Minibinder variants against a bacterial phage-related protein

Our target is a phage-related protein from bacteria: MSYELEYFHPRIQKEIADWPKTIRMDYARLVELLLEFGADLKMPHSKAMGDGLFELRAKGKEGIGRAFFCFMKGKRIVILHTFIKKTQTTPQRELDKARQRMKEVINAKE

Our starting minibinder is: SELFREMGRIGREILKMSRKFRKLAITLFFVASLYALEAAETGDEEKRRYYEERARRFVARLKRLMAESEEAARRAAQ

Predicted structure:
């Protein structure tokens, strides 16, 4: 069975749908790869951020859409937080939000 | 279009599924929707066909998931 994908909150799907066309289409491609390969997906498609947090980078003409995700038991993947990167660095605020949501998802599974 | 009509039917069926199956179906439906929307918006016939093909692959996965959901419901009713 292939991996399953979940979203931390339905609002994230709405945010992705509002991304510029080329970015959201690259996101769709990356999600196909993630669902197929899961934890075996590596750079440049997926980047490990430490402590179980990972990142997809959807590249388009308008910039880079970033989607933070984590793995859960049973081949499940949760998209935790998304934003469009305007700079080369990830603002600490975005990382902190993703890590907080990861903790919430992990704790709810207890 | 035929794709959008089919997806509309699937969307309505997803609402009837058990929580477990519905959760899976929603994520697949979302990706299919991204592809279908782009196919409808592009002016490039080659890209339109490509995106429709991708959307239909997810629609096929959704149909298999729906069949699994119906089978599970029948067994639970016995």
């Amino acid at each position: 069975m292939s991996y399953e994908l979940e979203y931390f909150h339905p609002r994230i799907q709405k945010e992705i749908a509002d991304w510029p066309k080329t970015i959201r289409m690259d996101y769709a491609r990356l999600v196909e790869l993630l669902l197929e390969f899961g934890a075996d997906l590596k750079m440049p498609h997926s980047k490990a951020m430490g402590d179980g947090l990972f990142e997809l980078r959807a590249k388009g003409k308008e910039g880079i859409g970033r989607a933070f995700f984590c793995f859960m038991k049973g081949k499940r993947i949760v998209i935790l937080h998304t934003f469009i990167k305007k700079t080369q660095t990830t603002p600490q605020r975005e990382l902190d939000k993703a890590r907080q949501r990861m903790k919430e998802v992990i704790n709810a599974k207890e | 279009s035929e794709l959008f009509r089919e997806m509309g039917r699937i969307g309505r069926e997803i609402l009837k599924m058990s929580r477990k199956f519905r959760k899976l179906a929603i994520t697949l439906f979302f990706v299919a929707s991204l592809y279908a929307l782009e196919a409808a918006e592009t002016g490039d016939e080659e890209k339109r066909r490509y995106y429709e093909e991708r959307a239909r692959r997810f629609v096929a996965r959704l149909k298999r998931l729906m069949a699994e959901s119906e089978e599970a419901a029948r067994r639970a009713a016995q």

Every structure and binding outcome that follows is a computer prediction, not a measurement.

We begin with Y35F, in the binder's second helix, where Tyr35 rests on the target's Ala28 and hydrogen-bonds to its Glu32. When Y35F is introduced, the predicted complex is tighter, so this becomes the parent, the best design so far and the base for further edits. Phe35 keeps Ala28 and adds the target's Met25, although binder Lys23 and Glu41 lose salt bridges. This nonpolar patch seems to prefer a ring without a hydroxyl.

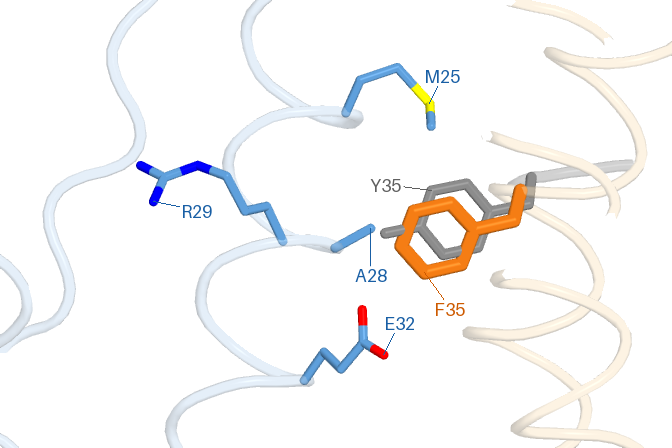
Y35F, with the old side chain gray, the new one orange, and target Met25, Ala28, Arg29 and Glu32 blue. In every panel, a dashed line is a polar contact in that particular model; a bond that most other predictions lack is treated as absent in the text.

One turn along, E38Q neutralizes a glutamate lying against the target's Lys21 and Met25. On this prediction, the edit would make binding weaker, and the parent stays. Gln38 has the same neighbors, so what is missing is probably the negative charge beside that lysine.

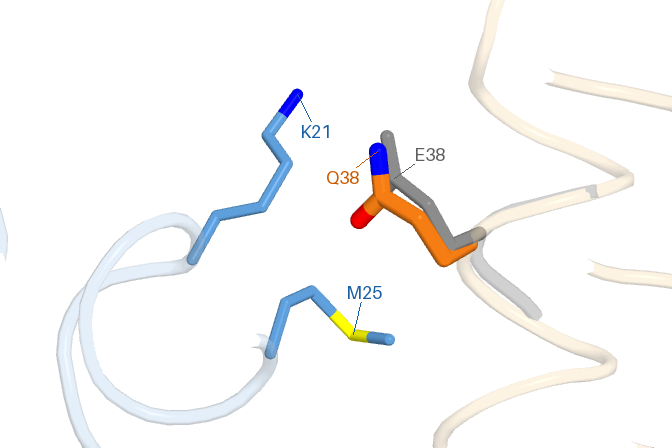
E38Q beside target Lys21 and Met25.

Next is V31I, also in the second helix, where Val31 only grazes the target's Ala28 and Val31. The computed verdict is a gain, and we carry it forward. Ile31 settles against the target's Val31, its extra carbon perhaps closing a small gap in this parent.

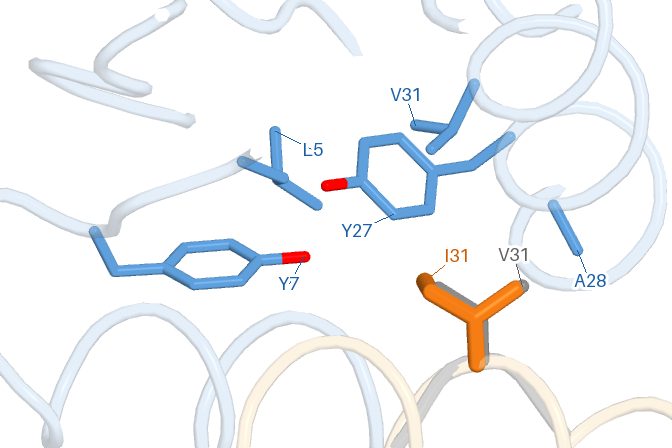
V31I among target Leu5, Tyr7, Tyr27, Ala28 and Val31.

Now look at F58R, in the third helix, where Phe58 leans on the target's Glu32 and Leu35. The predicted call is sharply reduced binding, so phenylalanine stays. The binder cannot be placed reliably on the target, leaving no new contacts to inspect. Losing the ring's broad nonpolar face is a plausible cause.

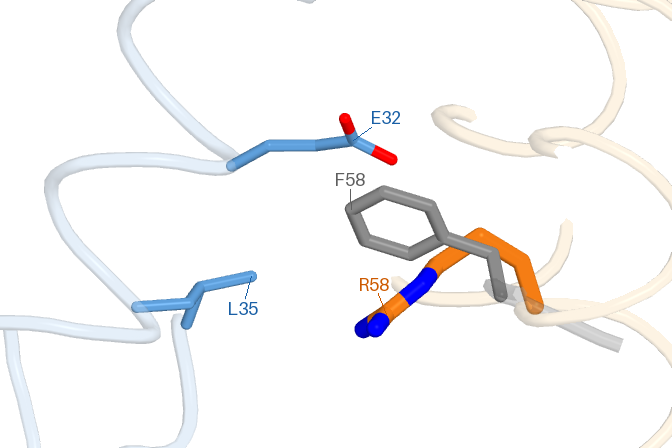
F58R with target Glu32 and Leu35.

F35Y restores the hydroxyl to the ring that sits on the target's Met25 and Ala28. This variant shows a loss of predicted affinity and is dropped. Tyr35 hydrogen-bonds to the target's Glu32 and the backbone of its Arg29, but leaves Met25. A hydroxyl must shed water to make such bonds, and here they apparently do not repay that cost and the lost packing.

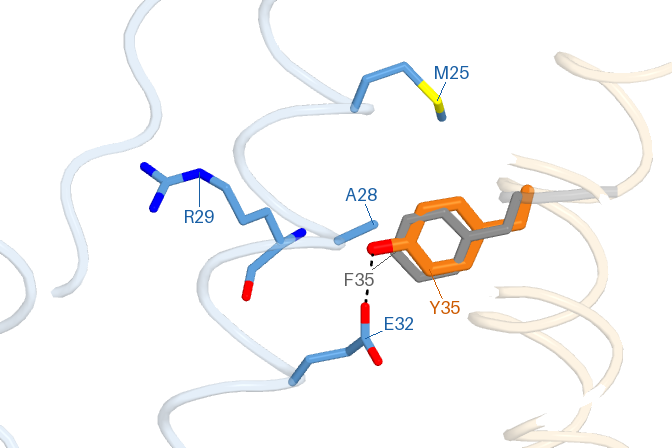
F35Y with target Met25, Ala28, Arg29 and Glu32.

The next step, F30M, replaces a second-helix ring that spans the target's Tyr7, Gln13, Ile16 and Ala17. With methionine introduced, the modelled complex is much weaker, and we keep the parent. Met30 holds only Gln13, suggesting that a slim, flexible chain cannot cover the same surface.

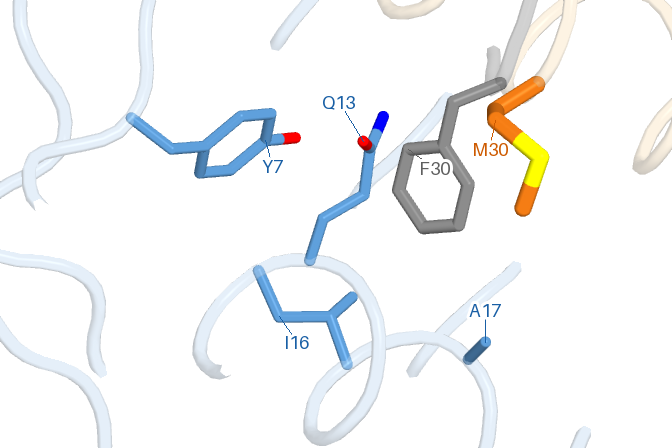
F30M against target Tyr7, Gln13, Ile16 and Ala17.

F30T swaps the same ring, on the same patch, for a small polar residue. The prediction is that binding would weaken, so Phe30 remains. Thr30 also reaches only the target's Gln13, again pointing to lost coverage. The contacts don't explain why threonine costs less than methionine.

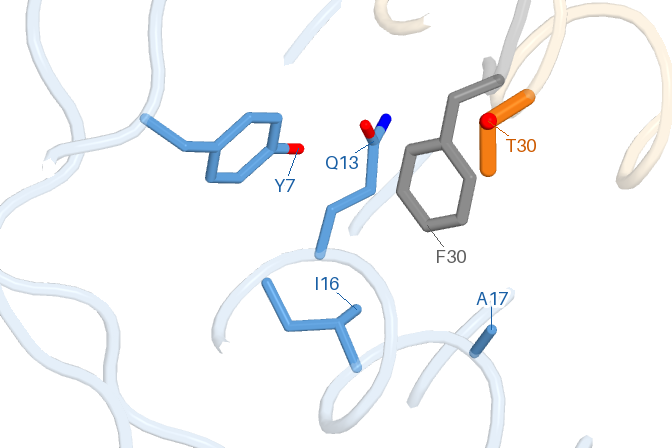
F30T against target Tyr7, Gln13, Ile16 and Ala17.

T27G removes a second-helix side chain that touches the target's Leu5 and Tyr7 and hydrogen-bonds to the Leu5 backbone. The verdict is a predicted gain, giving us a new parent. Gly27 merely brushes the target, but binder Ile31 now reaches Leu5. Removing threonine may let the helix sit more comfortably against this strand, even without the hydrogen bond.

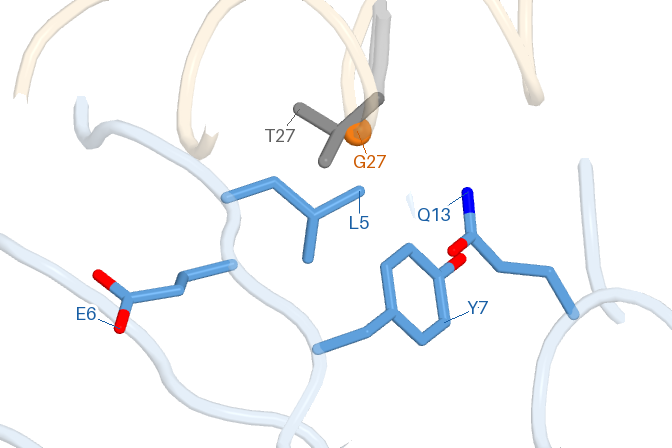
T27G near target Leu5, Glu6, Tyr7 and Gln13.

Next door, consider L28M, where Leu28 makes only glancing contact with the target's Glu4 and Leu35. The predicted call is no real effect on binding, and leucine stays. Met28 does lie against Leu35, but that contact may be too peripheral to matter.

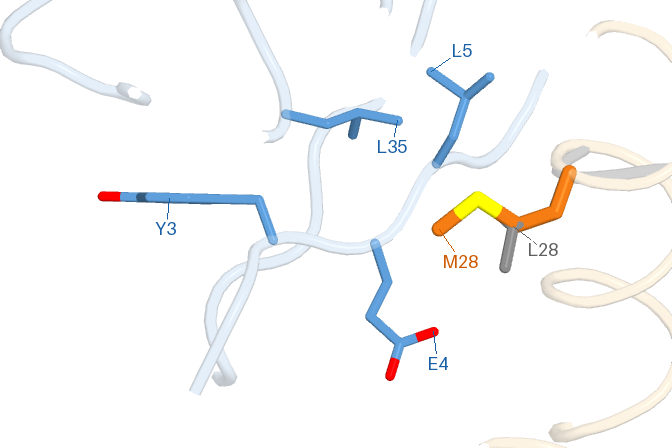
L28M near target Tyr3, Glu4, Leu5 and Leu35.

A turn earlier, L24R puts a positive charge where Leu24 meets the target's Glu4 and Glu6. Predicted affinity comes out about level, so the parent stands. Arg24 forms a salt bridge with Glu4 and lets go of Glu6. These changes may cancel, and salt bridges exposed to water often contribute little.

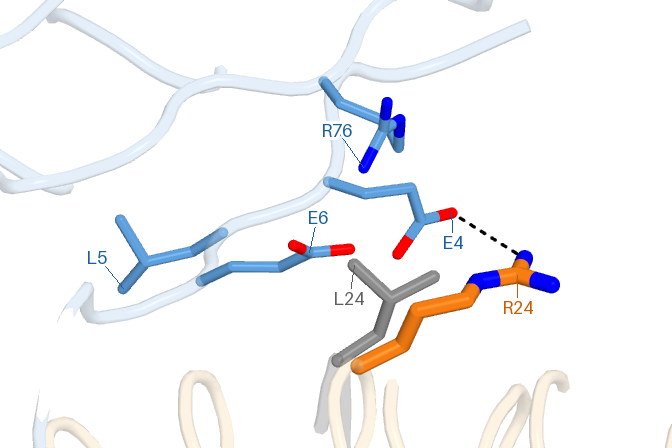
L24R with target Glu4, Leu5, Glu6 and Arg76.

E41K reverses a charge near the end of the second helix, where Glu41 has no consistent partner in this parent. When lysine goes in, the modelled complex is essentially no different, and we leave the edit behind. Lys41 sits near the target's like-charged Arg24, while binder Glu38 gains a salt bridge to that arginine and binder Leu34 touches it, possibly offsetting the repulsion.

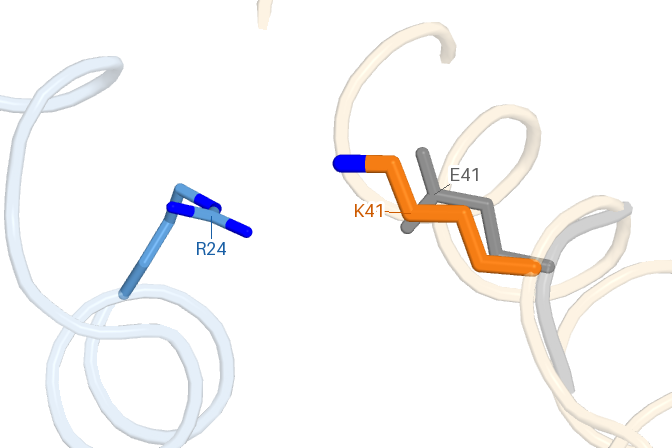
E41K beside target Arg24.

With G27P we return to the glycine that skims the target's Leu5, Tyr7 and Gln13. On this prediction, proline would make binding stronger, and it joins the parent. Pro27 nestles against Leu5 and Tyr7, while binder Phe30 leaves Tyr7 and binder Ile31 trades Leu5 for the target's Ala28. Proline usually strains a helix, but here its compact nonpolar ring appears to fit the strand better than threonine or glycine.

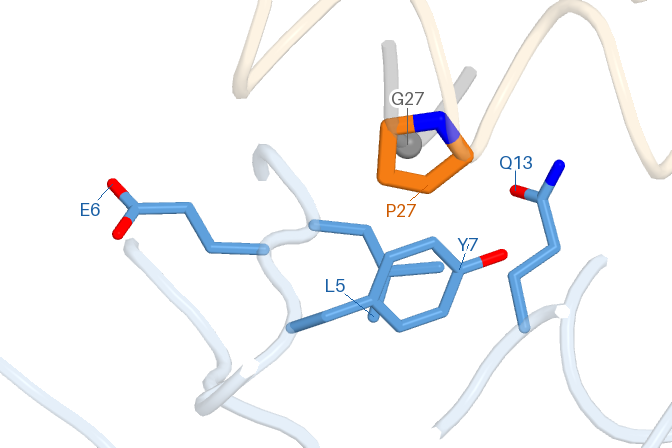
G27P near target Leu5, Glu6, Tyr7 and Gln13.

F35I puts a branched chain in place of the ring covering the target's Met25 and Ala28. The computed verdict is a large loss, so we retain Phe35. Ile35 still touches both residues, but binder Glu38 and Arg57 lose their salt bridges to the target's Lys21 and Glu32, respectively. Being nonpolar seems insufficient here, and the ring's shape may help position the surrounding interface.

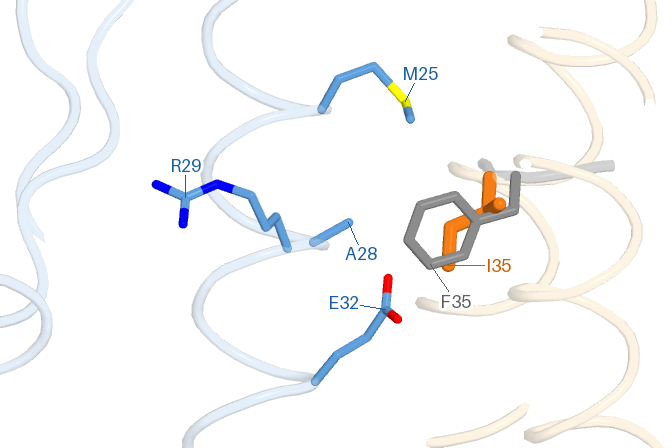
F35I with target Met25, Ala28, Arg29 and Glu32.

Turn to R54N in the third helix, where Arg54 forms a salt bridge with the target's Glu32. The predicted call is reduced binding, and the edit is set aside. Short, neutral Asn54 hardly reaches Glu32, and binder Glu38 also loses its bridge to the target's Lys21. Lost charge pairing is the likely reason.

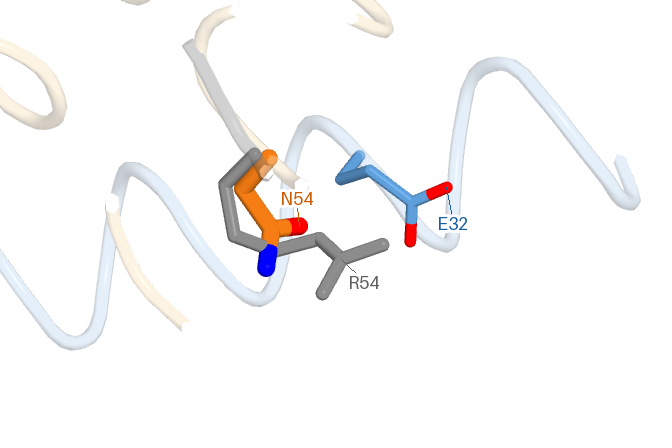
R54N opposite target Glu32.

F58R comes up again, now in the proline-containing parent, with Phe58 still resting on the target's Glu32 and Leu35. The variant shows a large drop in predicted affinity and is not kept. This time Arg58 makes a salt bridge to Glu32, but Leu35 is released, and binder Ile31 comes away from the target's Tyr27 and Ala28. An attractive charge apparently cannot replace the packing.

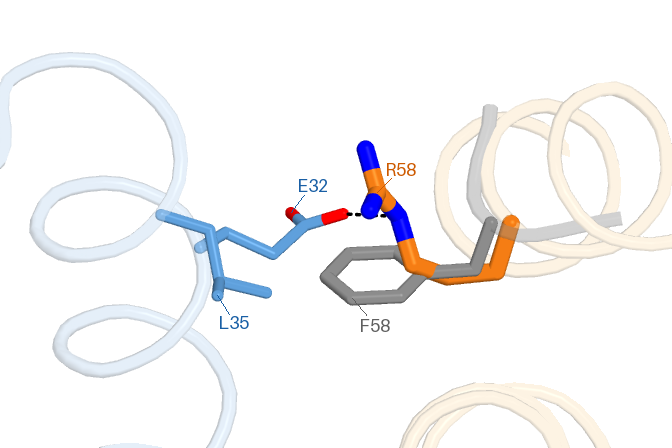
F58R beside target Glu32 and Leu35.

R54E reverses the charge of the arginine paired with the target's Glu32. Once it is introduced, the predicted complex is weaker, so Arg54 stays. Glu54 places one negative charge beside another. Together with the asparagine result, this suggests that the position benefits from a long, positive side chain.

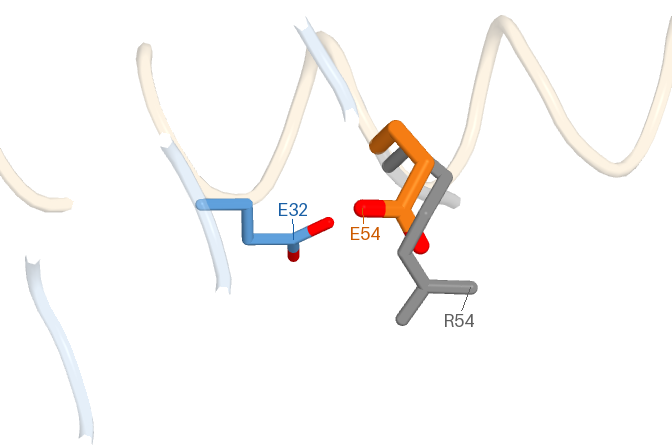
R54E opposite target Glu32.

I31A trims the isoleucine lying across the target's Tyr27, Ala28 and Val31. As predicted, binding would be about the same, and the parent is unchanged. Ala31 just grazes Ala28, while binder Phe30 picks up Tyr27 and binder Phe58 picks up the target's Val31. Those neighbors may compensate, so isoleucine's earlier advantage over valine need not mean that bigger is always better.

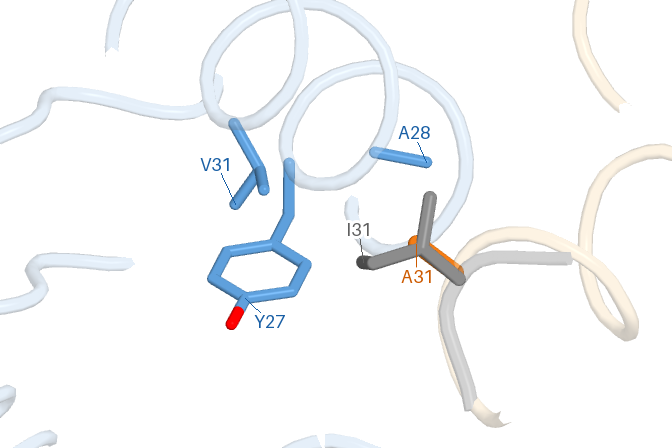
I31A with target Tyr27, Ala28 and Val31.

The best design overall carries Y35F, V31I and T27P, the last reached by way of glycine, and its predicted binding is far better than the start's. Its sequence is: SELFREMGRIGREILKMSRKFRKLAIPLFFIASLFALEAAETGDEEKRRYYEERARRFVARLKRLMAESEEAARRAAQ

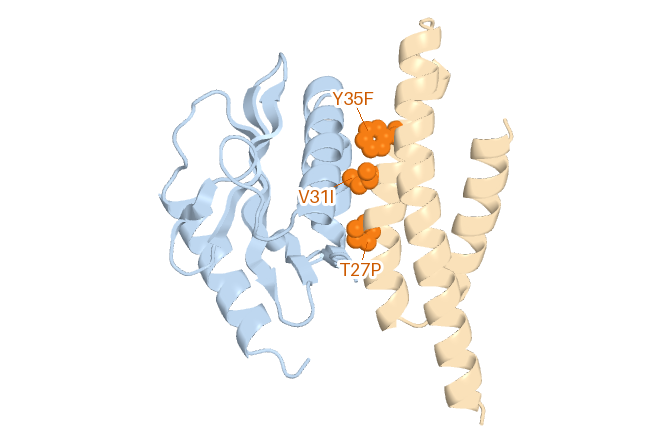
The final complex, with the target pale blue, the binder pale orange, and the side chains that differ from the start as orange spheres.

So what does this target want? The predictions favor phenylalanine at binder positions 30, 35 and 58: the first against the target's Gln13, Ile16 and Ala17, the second on its Met25 and Ala28, and the third on its Glu32 and Leu35. At binder position 27, facing the target's strand, they favor compact proline over glycine, and glycine over threonine. Isoleucine suits position 31, though alanine does about as well in the final setting, and positions 24, 28 and 41 tolerate the edits tried.

Around that core, the predictions favor complementary charges, with binder Glu38 near the target's Lys21 and binder Arg54 at its Glu32. They argue against neutralizing either charge, putting an acid at position 54, or giving up the packing of those rings, even in exchange for a new hydrogen bond or salt bridge.